The binder covers a patch of a Peptoniphilaceae sulfurtransferase that is built mostly from loops. Tryptophans and tyrosines lie among acidic side chains, and the target's C-terminal tail runs alongside. The binder, a helical protein of 75 residues, meets this surface mainly with its fourth helix. Nothing here has been made or tested, so every structure and outcome is a computed prediction.

Target sequence: MKRYFKKLLILFLALGVLASCSKKQEEKTSEKQTEQKKENTTTKQVNKQTVFVDADYVKDVIDGKNADSKKFVIAEVSWGETKDSPDYLQNHIKGAIHINTDTVEKEPVWNFRNPEELKKGLLNYGIDKDTVVILYGQNTGCARVATAYLYAGVENVKILNGGLKSWTDKNYPVEKEETKPTPITDFKTKIPAHPEYITSIETVKEKLGKDDNFQLISIRSENEWLGKESGYTYIPRAGEPKGALWGKAGHDKQSMDAYTDKDGKYKDFSEIKKMWEEQGISTKKQLAFYCGTGWRGSVAFLIAHENGLNASLYDGGWNEWQMNDELPVQIGDPKSKDVEYKKVGDLPKDKASKDPSCKD

Starting binder: MAISEEELKKDFDKKVEEYGVKGDKPAMFKRYLRFFRSHPLSELLVGLPRNSPEFKEIRFLIFMSFVAHYEKSQQ

Backbone model:
């Protein structure tokens, strides 16, 4: 009997305090806070240029309370098919589809897929140029997909700042049942509509060290930046393109600590701009961001893009650079007298470079 | 189906150790098995002797393709 009442009270307090008693008081408190925020009108407005959004915006879109509610897709982004996506299967934003990162990129260079392949993926997910696409995920894969979609020509691409945690912290609805996309047949514009959002390795080779108005920005860990490691089993050489600047990232290859607050939300642009300026990065120049293969670099690109900077993603990153034996490399800190300059072909290969046809 | 699950697991475990791939090995192999079975290159294994250089090369290419996908997915 006492255990029945505790389970009922916990469930009622989880749902009933959150849903009925908490809903009434939390709704009144939440409504007051929401109306107070609306009355202040100092909060960032969401428009086509806006990329990073909060859970309240996403909730309003889903509830039909926003102009963006007319035509939208909410998606969890991770690698693989739905059955291989444990985060999506555990729970996801109510109504969210799953988007596979394989639909936008492919090995061995890991550049974005060609325009026809990108279009096929977009159409299969029910996305055209006019769809408001709201992405989230546990890692930088949603930034990678967002960048591909902007490049293709989706006009309104958003990322839920702080991911699923920011949604569940608001006690907003989640589900486990898969929402399947409804395919469409017409993207309604040419692809890519924004080729300028991507900088090719050829453009980097032409401009780096030759155009003072162009900066190539490494969004990599310190160990990767200094050439102490490549960061990945499948990237055999460590180093950086000669002439790159360090935009930082996180303490390892899987984090963005320099760009995020402890709650997992991205920092205000004023903090990021200050960090970039301290690194010698000028927001008045043409900026090309990169990392190993374009995931972390996409975060920095999107931050720069939503703030109106002249920005692109150098899609090929260090992975493509190190595939070209004659390209110039820096090892160590270029501000130190101990920095070394080499060609890619002079770099040692780590264990991932072992010949696969040898011994097995 | 050109290689038994047991034989594939033995090879996978050896290579994971050799290349220092991080992760929960049982869960990672379960995902690798599905990746291997659905990989376009797996069709090239049909009819190849399992100890041939061609078989070993294709198996390794699928393994490294999996590692690349898996490591990217952890960013």
């Amino acid at each position: 009997m006492k255990r029945y009442f505790k389970k009922l009270l916990i469930l009622f307090l989880a749902l009933g305090v959150l849903a009925s008693c908490s809903k009434k008081q939390e709704e009144k408190t939440s409504e007051k806070q929401t109306e107070q925020k609306k009355e202040n009108t100092t909060t960032k407005q969401v428009n086509k240029q806006t990329v990073f959004v909060d859970a309240d915006y996403v909730k309003d879109v889903i509830d039909g309370k926003n102009a963006d509610s007319k035509k939208f897709v909410i998606a969890e982004v991770s690698w693989g098919e739905t059955k291989d996506s444990p985060d999506y299967l555990q729970n996801h934003i109510k109504g969210a589809i799953h988007i596979n990162t394989d639909t936008v990129e492919k090995e061995p260079v890991w550049n974005f897929r060609n325009p026809e392949e990108l279009k096929k993926g977009l159409l299969n997910y029910g996305i055209d140029k006019d769809t408001v696409v709201i992405l989230y995920g546990q890692n930088t894969g949603c930034a990678r997909v967002a960048t591909a979609y902007l490049y293709a020509g989706v006009e309104n691409v958003k990322i839920l700042n702080g991911g699923l945690k920011s949604w569940t912290d608001k006690n907003y609805p989640v589900e486990k049942e898969e929402t399947k996309p409804t395919p469409i047949t017409d993207f309604k514009t040419k692809i890519p509509a924004h080729p300028e959002y991507i900088t090719s390795i050829e453009t980097v080779k032409e401009k780096l060290g030759k155009d003072d108005n162009f900066q190539l920005i490494s969004i990599r860990s310190e160990n990767e930046w200094l050439g102490k490691e490549s960061g990945y089993t499948y990237i055999p050489r460590a180093g950086e393109p000669k002439g790159a600047l360090w935009g930082k990232a996180g303490h390892d290859k899987q984090s963005m600590d320099a760009y995020t607050d402890k709650d997992g939300k991205y920092k205000d642009f004023s903090e990021i701009k200050k960090m970039w300026e301290e690194q010698g990065i000028s927001t008045k120049k043409q900026l090309a961001f990169y990392c190993g293969t374009g995931w972390r670099g996409s975060v920095a690109f999107l931050i720069a893009h939503e703030n109106g900077l002249n920005a692109s993603l150098y899609d090929g990153g260090w992975n493509e650079w190190q595939m070209n034996d004659e390209l110039p490399v820096q090892i160590g800190d270029p501000k130190s007298k101990d920095v070394e300059y080499k060609k890619v072909g002079d770099l040692p290969k780590d264990k991932a470079s072992k010949d696969p046809s040898c011994k097995d | 189906m050109a290689i038994s699950e047991e034989e594939l697991k033995k090879d996978f475990d050896k290579k994971v150790e050799e290349y220092g791939v991080k992760g929960d090995k049982p869960a990672m192999f379960k995902r690798y098995l599905r990746f291997f079975r659905s990989h376009p290159l797996s069709e090239l294994l049909v009819g190849l002797p399992r100890n041939s250089p061609e078989f070993k090369e294709i198996r390794f290419l699928i393994f490294m393709s999996f590692v690349a996908h898996y490591e990217k997915s952890q960013q």

Each trial makes substitutions in the template, the best binder so far.

Trial 1 makes R31E and K72A. Binder Arg31, in helix 2, packs against target Trp79 and Asp84 and hydrogen-bonds to their backbone. Binder Lys72, in helix 4, lies against target Trp110, Tyr234 and Trp295, bonds to Thr293 and forms a salt bridge with Glu105. Consider this pair, which is predicted to worsen binding greatly. No reliable pose emerges. Both substitutions remove positive charge facing acidic residues, so either could be responsible.

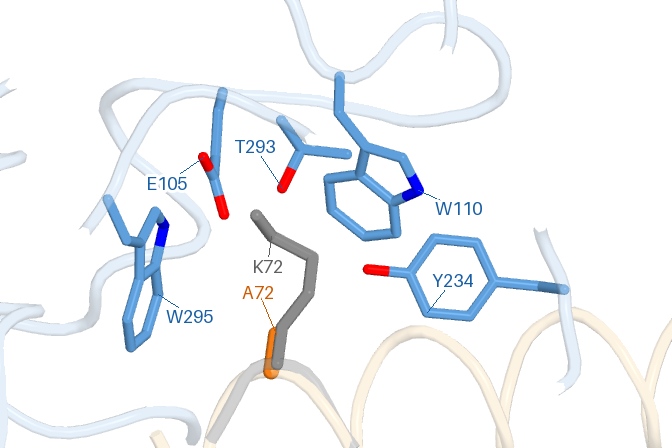
K72A, laid onto the template's pose near target Glu105, Trp110 and Trp295, with the old side chain gray, the new one orange and target residues blue. Each close-up shows one of several predicted models, with close polar atoms joined by dashes; the text counts only contacts that most of the models share.

Trial 2 makes K56E and A68I in helix 4. Binder Lys56 has no lasting contact, while Ala68 sits against target Trp110 and Tyr234. With these substitutions, the modelled binder holds the target far less firmly and again cannot be placed reliably. Branched isoleucine may be too bulky for alanine's niche, though the charge reversal may also contribute.

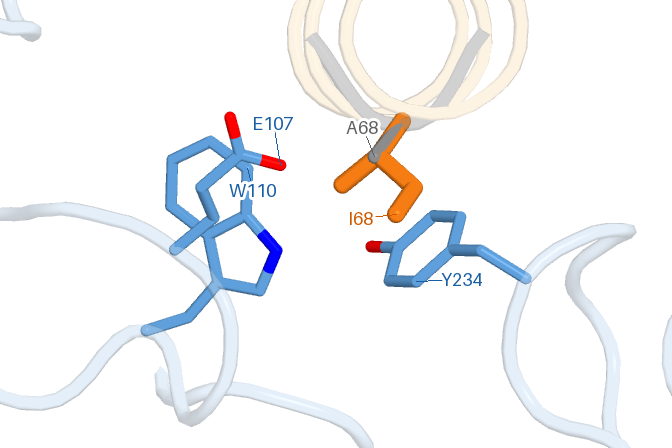
A68I, laid onto the template's pose beside target Glu107, Trp110 and Tyr234.

Trial 3 makes E18F and H69R. Binder Glu18, in helix 1, grazes target Lys351 and Lys354. Binder His69, in helix 4, packs on target Trp79 and Trp110 and hydrogen-bonds to Asp102. In predicted binding, the variant is superior and becomes the template. Phe18 rests on target Lys351 and Pro356, and neighboring helix 1 residues also engage the tail. Arg69 keeps the tryptophan contacts and forms salt bridges with target Asp102 and Glu107, despite the nearby positive charge of target Arg113. Both better tail packing and better charge pairing plausibly help.

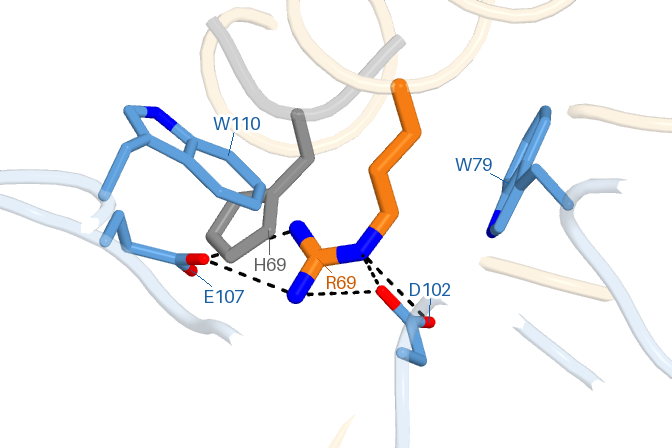
H69R among target Trp79, Asp102, Glu107 and Trp110.

Trial 4 makes D11S and R31Y. Binder Asp11, in helix 1, hydrogen-bonds to target Ser357 near the like-charged Asp360, and Arg31 still grips target Trp79 and Asp84. Predicted binding after these substitutions is much weaker. Ser11 only brushes target Asp360, and Tyr31 only brushes Asp84 and Pro86. Both replacements of Arg31 accompany large losses, suggesting that its backbone hydrogen bonds matter, although neither is tested alone.

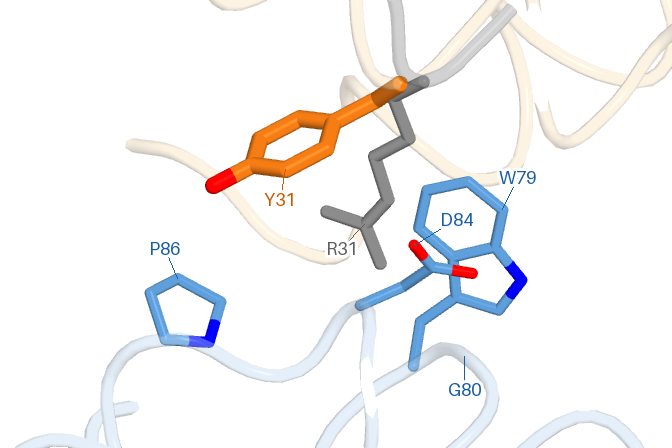
R31Y near target Trp79, Gly80, Asp84 and Pro86.

Trial 5 makes D11Q and R69K, changing the binder residue bonded to target Ser357 and the one bridging target Asp102 and Glu107. Consider this combination, which is expected to worsen binding. The pose shifts and Gln11 loses its predecessor's hydrogen bond. Lys69 keeps the packing and the bridge to Asp102, but not that to Glu107. Arginine's broad guanidinium group may span these acids better than lysine's amine can.

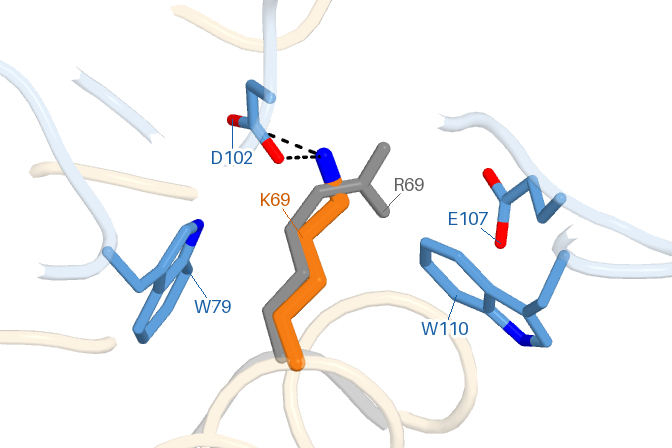
R69K among target Trp79, Asp102, Glu107 and Trp110.

Trial 6 makes F60Y and S65D in helix 4. Binder Phe60 packs on target Lys354 and Asp355, and Ser65 hydrogen-bonds to target Glu107. With this pair, the binder is predicted to hold less firmly. Tyr60 makes only glancing contact with the tail, while Asp65 presses a negative charge against Glu107. Repulsion probably replaces a useful hydrogen bond, and lost packing may add to the cost.

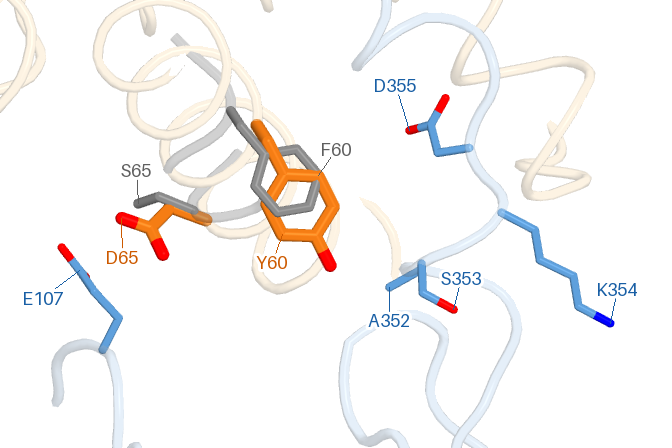
F60Y and S65D with target Glu107 and the stretch from Ala352 to Asp355.

Trial 7 makes K22E and F60N. Binder Lys22, in a loop, has no stable partner, and Phe60 lies on target Lys354 and Asp355. In terms of modelled binding, the variant surpasses the template and replaces it. Glu22 skims target Gln254 and Asn60 packs on Asp355. In a shifted pose, binder Phe18 reaches target Lys354, Arg59 takes over from Asp11 in bonding to target Ser357, and Glu71 meets target Tyr232. The gain may come from this resettling, which cannot be assigned to either substitution.

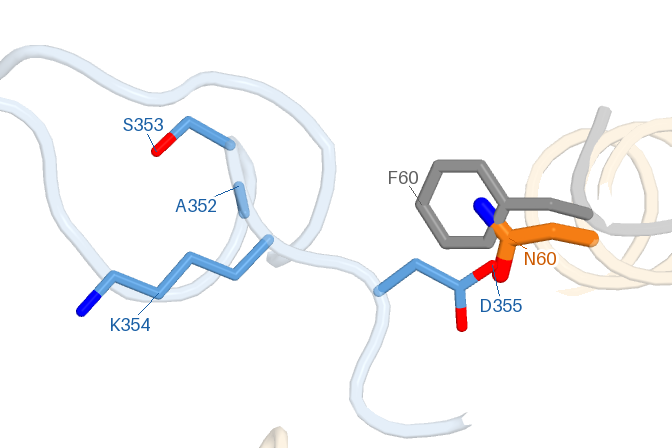
F60N beside target Ala352, Ser353, Lys354 and Asp355.

Trial 8 makes E7K and R34S. Binder Glu7, in helix 1, is free of the target, while Arg34, in helix 2, forms a salt bridge with target Asp84. Computed binding afterward is about the same, and the template stays. Lys7 finds no partner, but Ser34 hydrogen-bonds to target Lys83 and Asp84, perhaps compensating for the lost bridge.

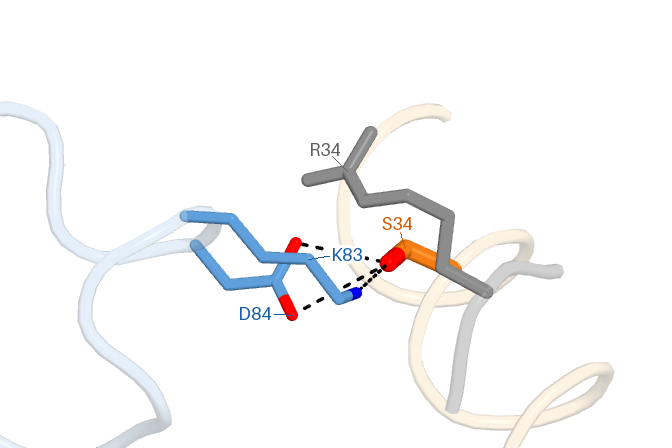
R34S beside target Lys83 and Asp84.

Trial 9 makes K15E and R34S. Binder Lys15, in helix 1, packs on target Pro356, and Arg34 pairs with target Asp84. Consider these substitutions, which are predicted to leave binding roughly unchanged. Glu15 loses contact with the tail, and Ser34 forms the same bonds as before. Neither the packing of Lys15 nor the charge of Arg34 appears essential, and the template is kept.

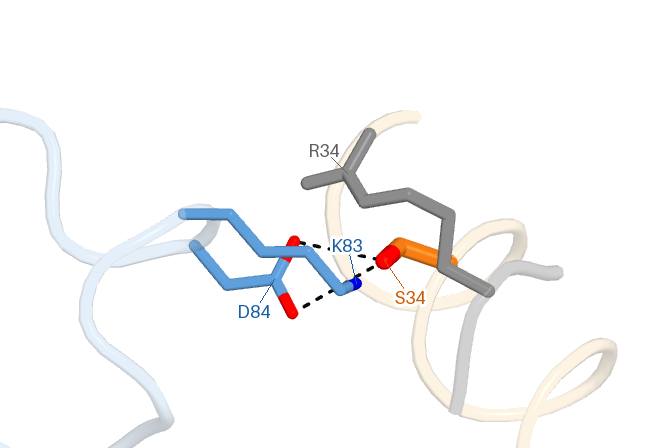
R34S, in this variant, near target Lys83 and Asp84.

Trial 10 makes Y19R and V67Y. Binder Tyr19, in helix 1, packs on target Thr233, Lys351 and Pro356 and bonds to the backbone of Lys354. Binder Val67, in helix 4, also touches Thr233. With this pair, the modelled hold is less firm. The pose moves, Arg19 engages target Asp355 and Ser357, and binder Phe18 lets go of target Lys351. The new polar contacts seemingly fail to repay the lost aromatic packing, though the bulk of Tyr67, still against Thr233, could also interfere.

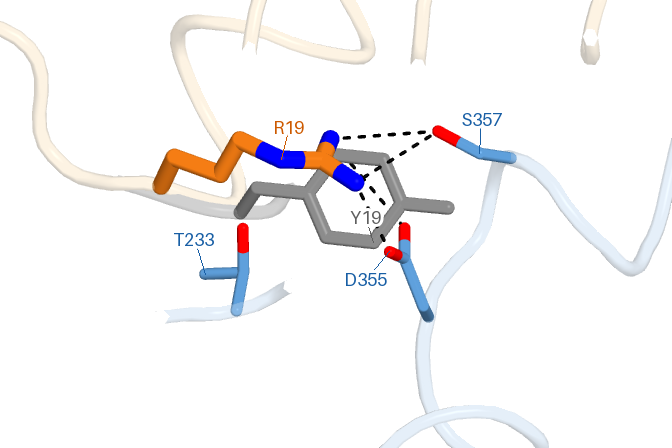
Y19R near target Thr233, Asp355 and Ser357, with the old binder laid onto the new pose.

Trial 11 makes K25V in helix 2 and P53E in helix 4, where neither binder residue has a persistent target contact. In predicted binding, the variant is about on par with the template, which stays. The new side chains also lack partners, which probably explains the indifference.

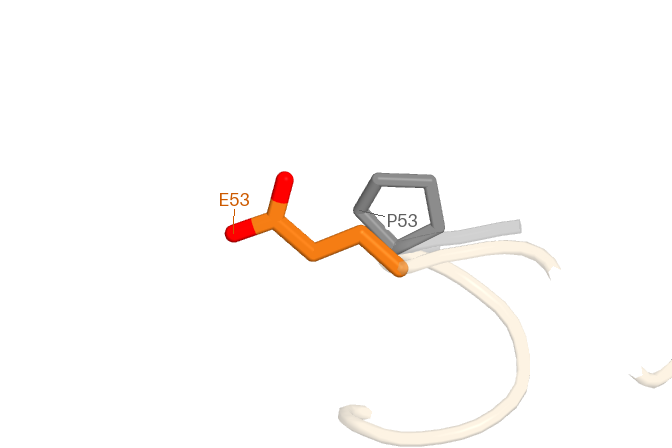
P53E, with no target residue close enough to be drawn.

Trial 12 makes Y70H and Q74A in helix 4. Binder Tyr70 packs on target Trp79, and Gln74 on target Gln254. Expected binding after the change is much the same, so neither is carried forward. Both smaller side chains retain only faint contact. New hydrogen bonds, from binder Lys56 to target Ser357 and from binder Glu71 to Gln254, may offset the losses.

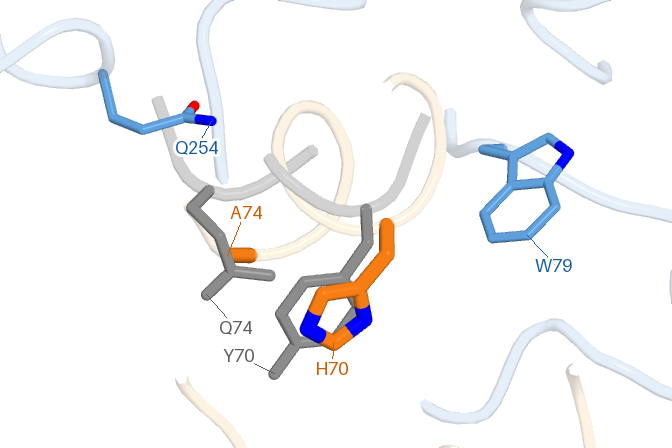
Q74A and Y70H with target Gln254 and Trp79.

Trial 13 makes E22D and N60H. Binder Glu22 skims target Gln254, and Asn60 packs on target Asp355. Consider this pair, which leaves predicted binding about level and the template in place. The pose shifts and the shorter Asp22 loses touch, while His60 still rests on Asp355. Position 60 seems to tolerate either polar side chain.

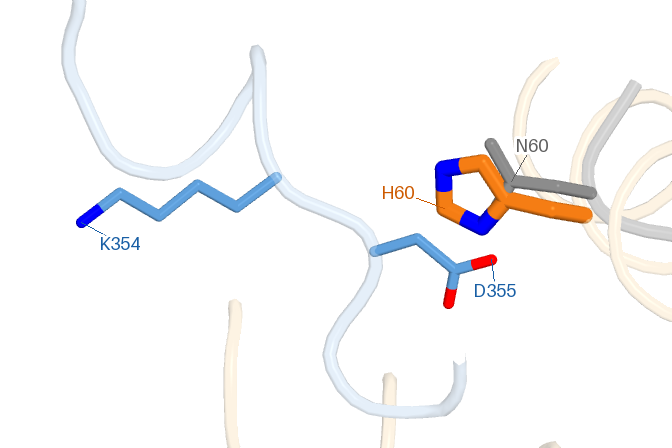
N60H beside target Lys354 and Asp355.

Trial 14 makes E7K and Y70H. Binder Glu7 has no steady partner, and Tyr70 lies against target Trp79. With these substitutions, the binder is predicted to hold more firmly and becomes the template. Lys7 stays clear of the target and His70 just brushes Trp79. Elsewhere, binder Glu22 gains a hydrogen bond to target Gln254, and binder Gln75 trades packing on Gln254 for target Arg296. Each substitution has appeared in a neutral pair, and their own contacts do not explain the gain.

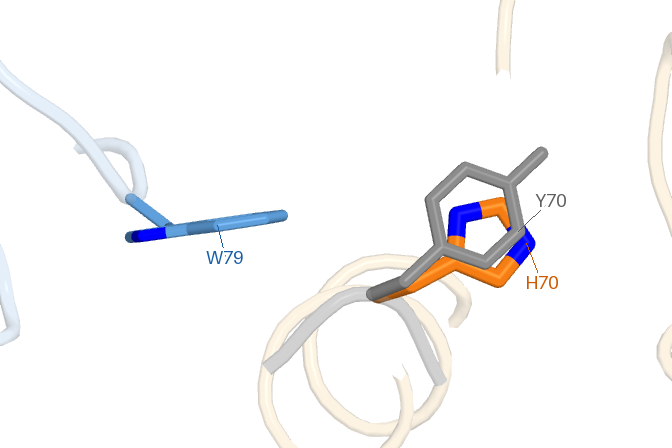
Y70H beside target Trp79.

This template is the best design overall. It carries E7K, E18F, K22E, F60N, H69R and Y70H, has a confidently modelled interface and is predicted to bind far better than the starting binder.

Final binder: MAISEEKLKKDFDKKVEFYGVEGDKPAMFKRYLRFFRSHPLSELLVGLPRNSPEFKEIRNLIFMSFVARHEKSQQ

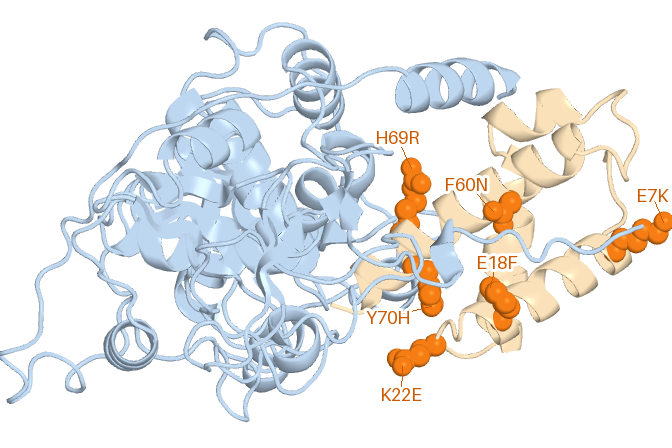
The final complex, with the target pale blue, the binder pale orange and side chains that differ from the start as orange spheres.

Because substitutions come in pairs, the lessons for single positions are inferences. The predictions favor long, positive side chains where acids border the target's tryptophans: binder Arg31 at target Trp79 and Asp84, Arg69 at Asp102 and Glu107, and Lys72 at Glu105. They favor a small residue at binder position 68, against target Trp110 and Tyr234, and a neutral hydrogen-bond donor at 65, facing Glu107. Aromatic rings at binder positions 18 and 19 suit the tail around target Lys351 and Pro356, while modest polar residues serve at 60 and 70. Binder positions 15, 25, 34 and 53 appear tolerant. The changes to avoid are removing charge from 31 or 72, exchanging Arg69 for lysine, replacing the ring at 19, adding bulk at 68 and pointing an acid at the target's Glu107.